Target, carbonate dehydratase: MIRKNPTGDLPVIAESAYIDHTAIICGKVVIGENVFVGPYAVIRADEVDDTGSMQPITIGCNSNIQDGVVIHSKSGAAVTIGEFSSIAHRSIVHGPCVVGDRVFIGFNSVLFNCVVGNGSVVRHNSVVDGRDLPENFYVPSTTRIGPLTDLSQFPPVSISASEFSEDVAHTNIDLVKGYKALQNEF
Starting nanobody, the first reference: QVQLVESGGGLVQAGGSLRLSCAVSGRTDEVRAVGWFRQAPGKEREFVAGISLSLGSTYVADSAKGRFTISRDNAKNSVYLQMDSLKPEDTALYYCAASEELLMDLSGGESKYDYWGQGTQVTVSS

Backbone model:
């Protein structure tokens, strides 16, 4: 379901993107080319700041928003997700938030008030809250990162982790092509 | 808590320059953006310039564009406002403000800034 928010903003979605029929895309949302939005995903931009202004939720080309993901923001703040990035199953991205290019956000993870630098891999069941992650940063599964977390103790992104992230992005680009072809048959 | 202390204000002739400093102390790890605001007598406080500590971006209000520059020194936990080509209408009480929120619109209003300094007076004589 693609719909306006109370301020009358309608999502702007590239023709080549695939949006599952069960997904909810609401308000000031911009979705780039070849993006996959999976079943039961919710992408909702409907809160204004004190001046009545709202910055968009923007999803870059070739990225994927997997099933059950929730992307929302507060008080007009933006969410930006770069290109070739994956927001995996049941994760929450709550603005203000910037996710860079070629980032993997693992299953059931939470991002809030943070920057996740390009090429980073955040493994499953992790929380990044109020802290910025540099480029090519690795967060192991079940990790909490907050404002006071010592980032120097984290291992670098391994070749295998980076390859996994790229494989996820590629697989979802192929899924867009497959699902778009099915739409023409029904 | 986060504390902000402005310095560098004073009296200057039109066309002159001043450099304001905002020293940030306390829980500086929580500060994601710093902005400069000013309030002239009888007017509302207005945004002048801002810097995102998270993104490195800066923004300068139209009234000061080309004349004012905002920068930071991470080693000293300080943010600077370099004011060149000063005009009498720049006369105001200048405030430093800090936000705990990642701001992509630095000029999005005073409500986005959680901590405020006491202000430093800038007076530009004709």
């Amino acid at each position: 379901m693609i719909r306006k928010n109370p301020t009358g903003d309608l999502p702007v979605i590239a023709e080549s993107a695939y949006i599952d029929h069960t997904a909810i895309i609401c308000g000031k949302v911009v979705i780039g080319e070849n993006v996959f939005v999976g079943p039961y995903a919710v992408i909702r931009a409907d809160e204004v700041d004190d001046t009545g202004s709202m910055q968009p939720i923007t999803i870059g080309c070739n990225s994927n928003i997997q099933d059950g993901v929730v992307i929302h923001s507060k008080s007009g703040a933006a969410v930006t997700i770069g290109e070739f990035s994956s927001i995996a199953h049941r994760s929450i991205v709550h603005g203000p938030c910037v996710v860079g290019d070629r980032v993997f956000i693992g299953f059931n993870s939470v991002l809030f008030n943070c920057v996740v630098g390009n090429g980073s891999v955040v493994r499953h069941n992790s929380v990044v809250d109020g802290r910025d992650l540099p480029e090519n940063f690795y967060v192991p599964s079940t990790t909490r990162i907050g404002p006071l977390t010592d980032l120097s103790q984290f291992p670098p992104v391994s070749i295998s982790a980076s390859e996994f992230s790229e494989d996820v992005a590629h697989t979802n680009i192929d899924l867009v092509k497959g699902y778009k072809a099915l739409q023409n048959e029904f | 808590q986060v504390q902000l202390v402005e310095s560098g204000g004073g009296l200057v002739q039109a066309g002159g320059s001043l450099r304001l400093s905002c020293a940030v102390s306390g829980r500086t790890d929580e500060v994601r953006a710093v902005g400069w605001f000013r309030q002239a007598p009888g007017k509302e406080r207005e945004f002048v310039a801002g810097i995102s500590l998270s993104l490195g971006s800066t923004y300068v209000a139209d009234s000061a564009k080309g004349r004012f520059t905002i920068s930071r020194d991470n080693a000293k936990n300080s943010v600077y406002l370099q004011m060149d080509s000063l005009k009498p209408e720049d006369t105001a009480l200048y405030y430093c403000a800090a936000s705990e929120e990642l701001l992509m619109d630095l000029s999005g209003g005073e409500s986005k800034y959680d901590y405020w300094g006491q202000g430093t007076q800038v007076t530009v004589s004709s």

All the structures here are computed models, and every gain or loss in binding is likewise a prediction, not a laboratory measurement.

## Arg32 and Glu101

What happens with threonine in place of Arg32 and aspartate in place of Glu101? Arg32 sits in the nanobody's first binding loop, CDR1 (numbering runs straight along each chain). Its side chain hydrogen-bonds to the target's Asn113, including that residue's backbone, and forms a salt bridge with the target's Asp132. Glu101, in the third loop, CDR3, pairs with the target's Lys74 and rests against its Pro96.

The variant is computed to be strongly unfavorable, and the reference stays as it was. The model finds no reliable placement for either new residue. Threonine carries no charge to pair with Asp132, which probably matters, but the two substitutions were made together and their effects cannot be separated.

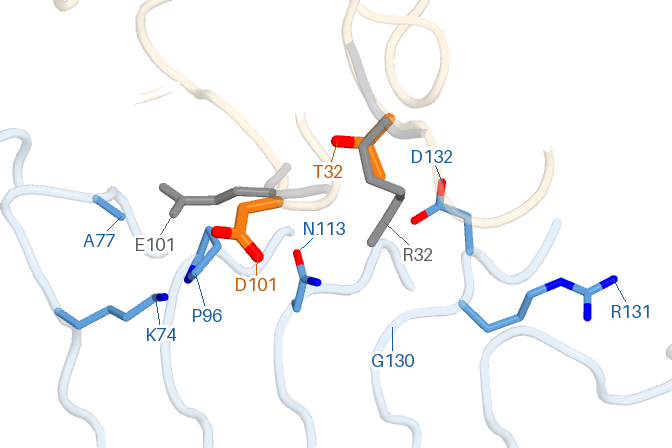
Threonine in place of Arg32 and aspartate in place of Glu101, laid onto the earlier design's pose, with old side chains gray, new ones orange and target residues, including Lys74, Asn113 and Asp132, blue. Only one of the repeated predictions is pictured each time, with dashes for its possible hydrogen bonds; a bond that most other predictions lack is treated as absent in the text.

## Leu55 and Asp105

Can two small changes of shape be absorbed, with isoleucine in place of Leu55 and glutamate in place of Asp105? Leu55, in the second loop, CDR2, only grazes the target's Val98 and Val115. Asp105, in CDR3, has an equally light contact with the target's Gln55.

Predicted affinity decreases, so the reference is kept. Neither new side chain is placed with confidence. Both substitutions preserve the general chemistry, so the faint starting contacts do not explain the loss, nor do they show which substitution is responsible.

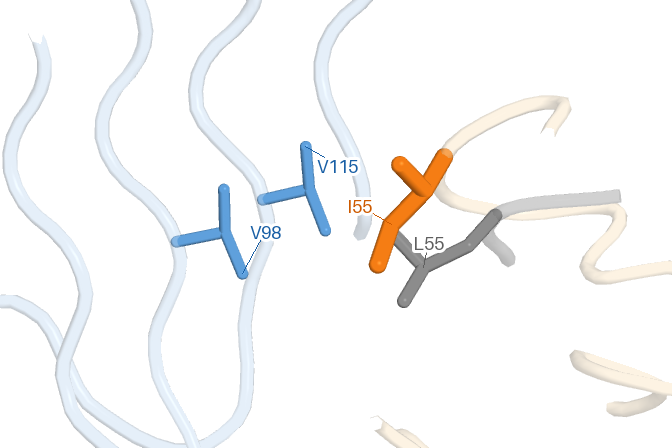
Isoleucine in place of Leu55, near the target's Val98 and Val115.

## Leu55 alone

What does isoleucine in place of Leu55 do without the change at Asp105? The leucine being replaced is the same one, lightly touching the target's Val98 and Val115.

On its own, this substitution is computed to be strongly unfavorable, and the reference does not change. Again the model offers no dependable pose. Isoleucine is as oily as leucine and has the same number of atoms, but it branches closer to the backbone, so shape may be the issue. The contacts are too slight to settle it.

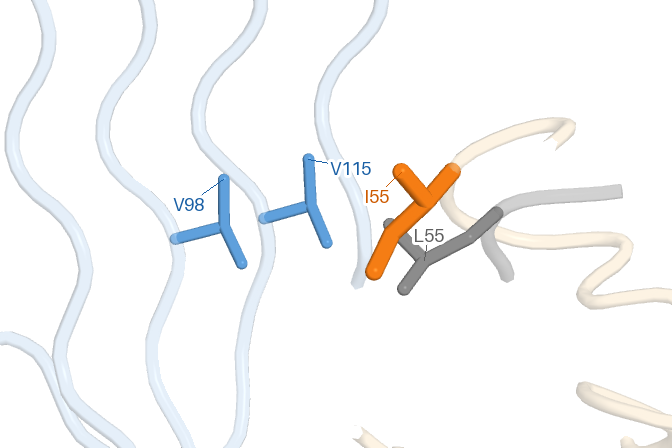
Isoleucine in place of Leu55 as a single substitution, with the target's Val98 and Val115.

## Leu102

How does the same exchange fare in CDR3, with isoleucine in place of Leu102? This leucine lies against the target's Pro96, Cys97 and Val115, while its backbone hydrogen-bonds to the target's Asn113.

Predicted affinity increases, and this variant becomes the reference. Ile102 keeps the backbone hydrogen bond and the contact with Pro96, and now meets Cys114. Elsewhere, the binder's Glu101 gains contact with Asn113, Met104 reaches the target's Gln55, and Lys112 forms a salt bridge with the target's Asp49. An oily side chain still suits this largely nonpolar patch, and the added contacts nearby may account for the gain.

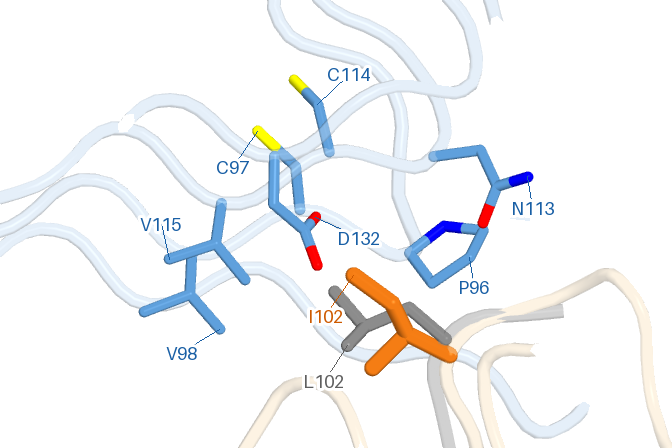
Isoleucine in place of Leu102, with target residues including Pro96, Asn113 and Cys114.

## Arg27 and Arg32

Does CDR1 need both of its arginines? This variant has tyrosine in place of Arg27, which lies against the target's Leu148, and asparagine in place of Arg32. In the current reference, the Arg32 side chain hydrogen-bonds to the backbone of the target's Asn113 and Gly130 and keeps its salt bridge with Asp132.

The pair is computed to be strongly unfavorable, so the reference is unchanged. No trustworthy position emerges for either residue. Asparagine is polar but uncharged, so the salt bridge with Asp132 cannot form. How much Tyr27 contributes remains open.

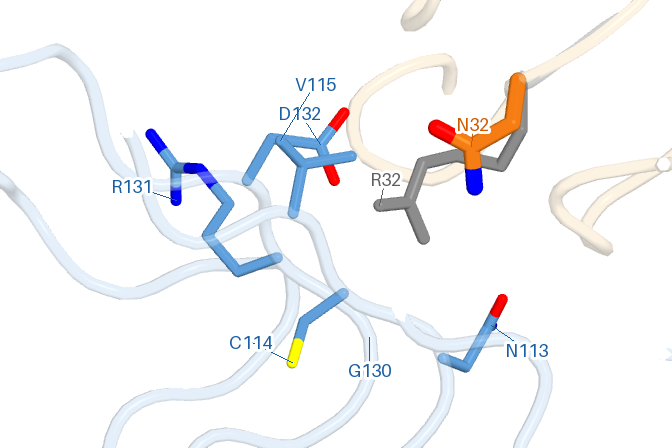
Asparagine in place of Arg32, laid onto the earlier design's pose, with target residues including Asn113, Gly130 and Asp132.

## Arg27 and Leu55

What if proline stands in place of Arg27 and methionine in place of Leu55? Arg27 still rests on the target's Leu148, and Leu55 still has its light contact with Val98 and Val115.

Predicted affinity decreases sharply, and the reference carries on. The model cannot place either substitution reliably. Proline is rigid and uncharged, unlike arginine, while methionine is longer and more flexible than leucine. Either could be at fault, and the contacts do not decide between them.

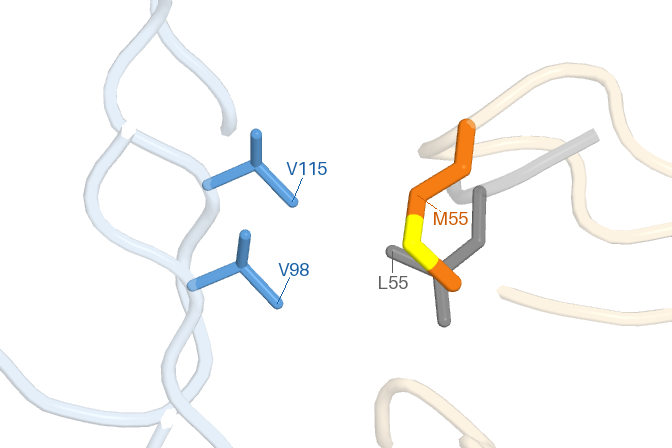
Methionine in place of Leu55, with the target's Val98 and Val115.

## Glu101 and Met104

Could CDR3 do with more oil and less charge, using leucine in place of both Glu101 and Met104? Glu101 pairs with the target's Lys74 and touches Asn113. Met104 lies against the target's Gln55, Ala78 and Pro96.

The variant is computed to be about neutral, and the reference is retained. Leu101 sits against Pro96 and Asn113, and Leu104 against Ala78 and Val98, while the binder's Asp29 picks up the target's Leu148. The new nonpolar contacts may offset the lost salt bridge, though the two substitutions are not separated.

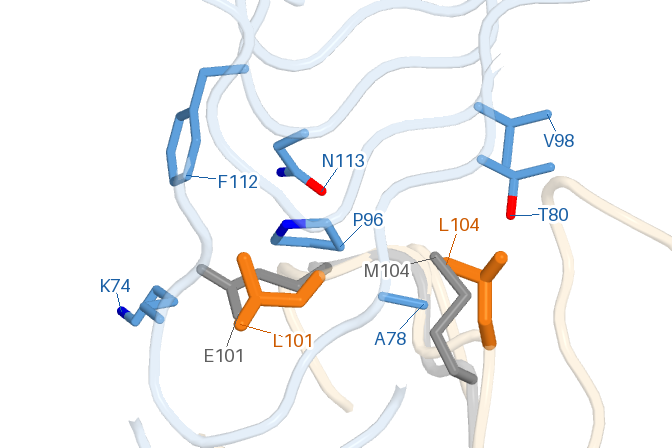
Leucine in place of Glu101 and of Met104, with target residues including Lys74, Pro96, Val98 and Asn113.

## Ser54

How much rests on one small polar side chain? Here glycine is tried in place of Ser54, a CDR2 residue that hydrogen-bonds to the target's Asp132.

The loss in predicted affinity is large, and the reference holds. No confident pose for Gly54 comes out of the model. Glycine has no side chain with which to replace the hydrogen bond to Asp132, a likely reason for the drop.

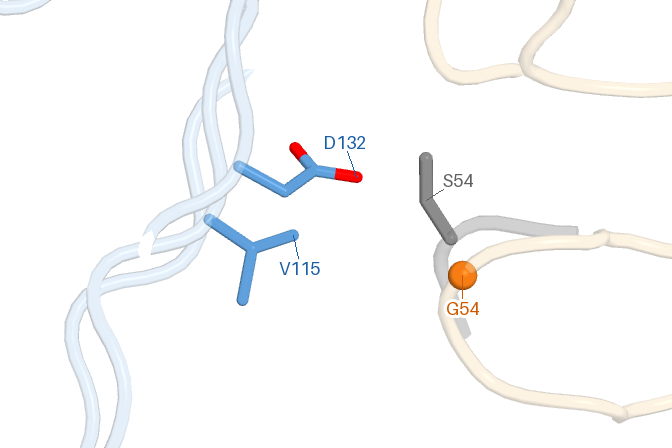
Glycine in place of Ser54, laid onto the earlier design's pose, with the target's Val115 and Asp132.

## Glu100

What does a large aromatic ring do in place of a charge, with phenylalanine in place of Glu100? This CDR3 residue meets the target through its backbone, which hydrogen-bonds to Asn113.

The substitution is computed to be favorable, and the variant becomes the new reference. Phe100 keeps that backbone hydrogen bond, while its side chain shows no contact of its own. Elsewhere, the binder's Glu30 gains the target's Pro147, and Met104 loses Gln55. These contacts do not really explain the improvement.

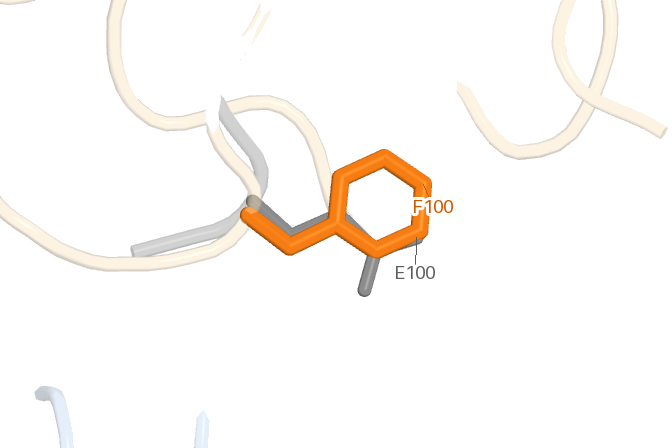
Phenylalanine in place of Glu100, with no target residue close enough to be drawn.

## Glu101 to arginine

Can the charge at position 101 be reversed, with arginine in place of Glu101? The glutamate forms its salt bridge with the target's Lys74 and lies against Pro96 and Asn113.

This is computed to be strongly unfavorable, leaving the reference in place. Arg101 has no dependable modelled position. Arginine and Lys74 are both positive, so repulsion probably replaces attraction.

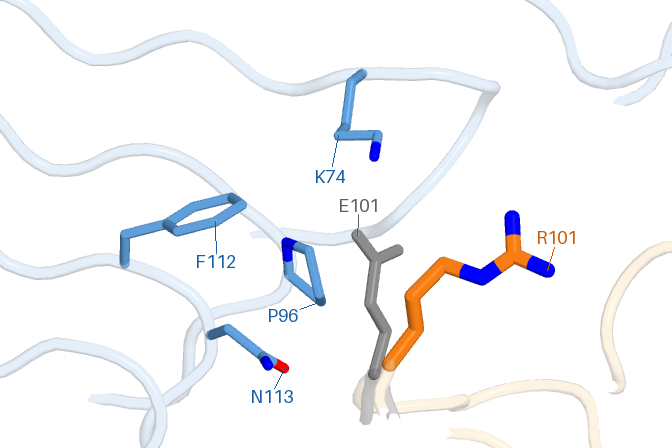
Arginine in place of Glu101, laid onto the earlier design's pose, with the target's Lys74, Pro96, Phe112 and Asn113.

## Arg32 to asparagine

What does asparagine in place of Arg32 do by itself, with Arg27 untouched? The arginine still bonds to the backbone of Asn113 and Gly130 and pairs with Asp132.

Predicted affinity falls steeply, and the reference remains. The model gives no reliable pose. The single change is enough to do serious harm, consistent with a need for positive charge opposite Asp132.

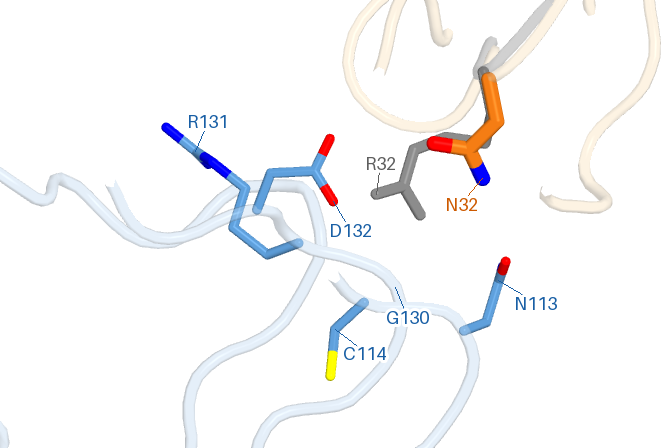
Asparagine in place of Arg32 as a single substitution, laid onto the earlier design's pose, with target residues including Asn113, Gly130 and Asp132.

## Arg32 to lysine

And if the charge stays but the side chain changes, with lysine in place of Arg32? The contacts at stake are the same: the backbone of Asn113 and Gly130, and the salt bridge with Asp132.

Predicted affinity is essentially unchanged, so the reference stands. Lys32 keeps the salt bridge and the hydrogen bond to the backbone of Gly130, but not the one to Asn113. The binder's Met104 also loses Pro96. Retaining the positive charge seems to preserve most of what matters here.

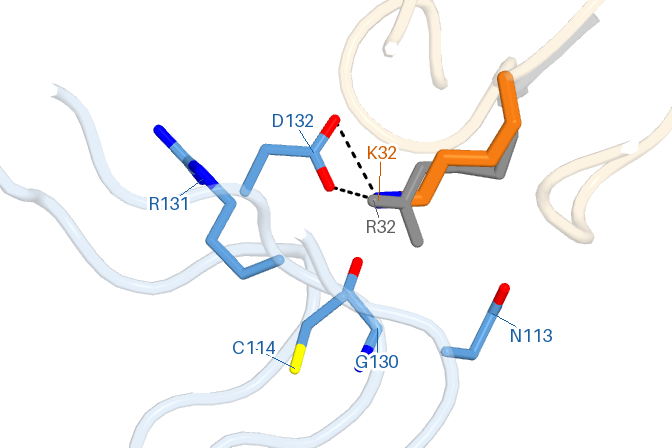
Lysine in place of Arg32, with target residues including Asn113, Gly130 and Asp132.

## Arg32 to serine

Would a short polar group serve, with serine in place of Arg32? It would have to stand in for the same hydrogen bonds and the same salt bridge.

It is computed to be strongly unfavorable, and the reference is not replaced. Ser32 cannot be placed with confidence. Serine is both shorter than arginine and uncharged, so it cannot pair with Asp132.

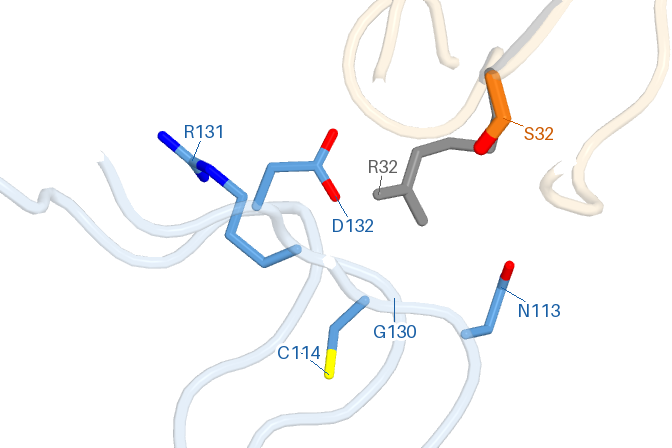
Serine in place of Arg32, laid onto the earlier design's pose, with target residues including Asn113, Gly130 and Asp132.

## Ser54 and Ser111

What if two serines lose their hydroxyls, with valine in place of Ser54 and glycine in place of Ser111? Ser54 hydrogen-bonds to the target's Asp132, and Ser111, in CDR3, to its Asp50.

Predicted affinity decreases sharply, and the reference is kept. Neither residue gets a confident pose. Neither valine nor glycine has a side chain that can hydrogen-bond, so both contacts are probably lost. Glycine at 54 was already harmful alone, but the share due to Ser111 is unknown.

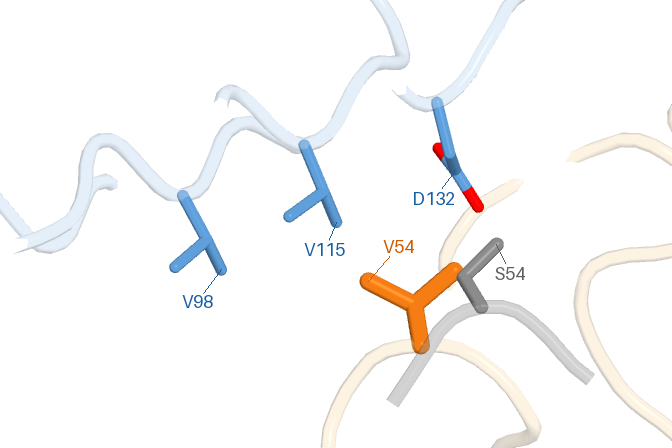
Valine in place of Ser54, with the target's Val98, Val115 and Asp132.

## Glu30 and Glu101

Can tyrosine serve in two loops at once, in place of both Glu30 and Glu101? Glu30, in CDR1, rests on the target's Pro147. Glu101 pairs with Lys74 and touches Pro96 and Asn113.

The pair is computed to be favorable, and this variant becomes the reference. Tyr30 lies against Pro147 and Leu148, and Tyr101 against Pro96, Phe112 and Asn113. Broad aromatic rings suit these mostly nonpolar surfaces, which may outweigh the lost salt bridge, though the credit cannot be divided.

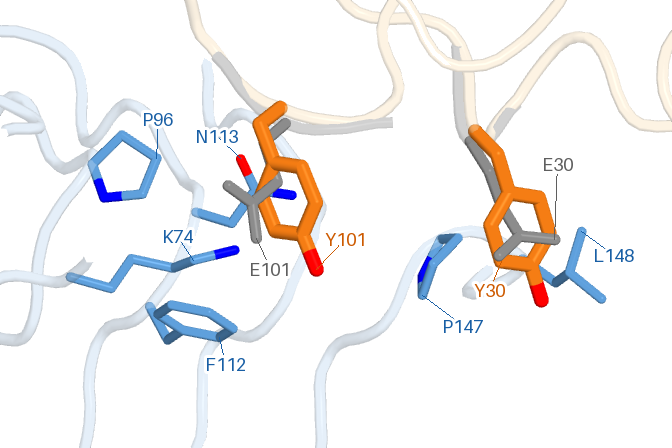
Tyrosine in place of Glu30 and of Glu101, with target residues including Pro96, Phe112, Pro147 and Leu148.

## What this target wants from a binder

The last reference is the best design overall, with a large predicted gain over the start and a modelled interface of moderate confidence: QVQLVESGGGLVQAGGSLRLSCAVSGRTDYVRAVGWFRQAPGKEREFVAGISLSLGSTYVADSAKGRFTISRDNAKNSVYLQMDSLKPEDTALYYCAASFYILMDLSGGESKYDYWGQGTQVTVSS

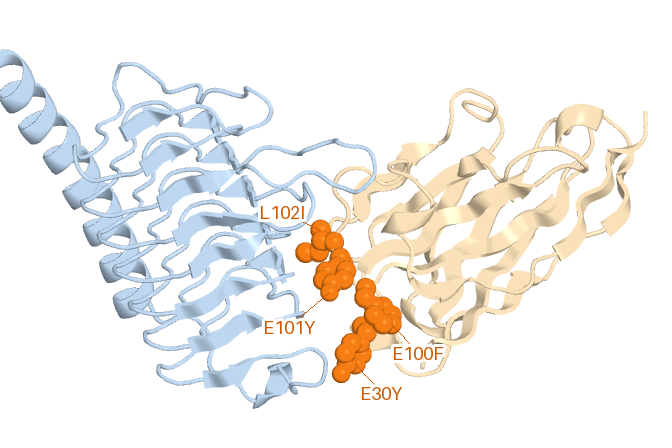
The whole final complex, with the target pale blue, the nanobody pale orange and the side chains that differ from the start shown as orange spheres.

Which positions carry this interface? The predictions favor a positive side chain at 32, facing the target's Asp132: arginine or lysine serves, while asparagine and serine fail. They also favor keeping Ser54, whose hydrogen bond reaches the same aspartate.

In CDR3, isoleucine is preferred to leucine at 102, beside Pro96 and Cys114. Phenylalanine is preferred to glutamate at 100, for reasons the contacts leave unclear. Position 101 accepts glutamate and, in paired variants, leucine or tyrosine, but arginine near Lys74 is best avoided. Tyrosine at 30 looks promising against Pro147 and Leu148, though it was tried only together with Tyr101.

What else calls for caution? Leu55 is best left alone, since isoleucine there is predicted to be costly despite the light contact. Arg27 and Ser111 were changed only alongside other residues, so their own importance remains uncertain.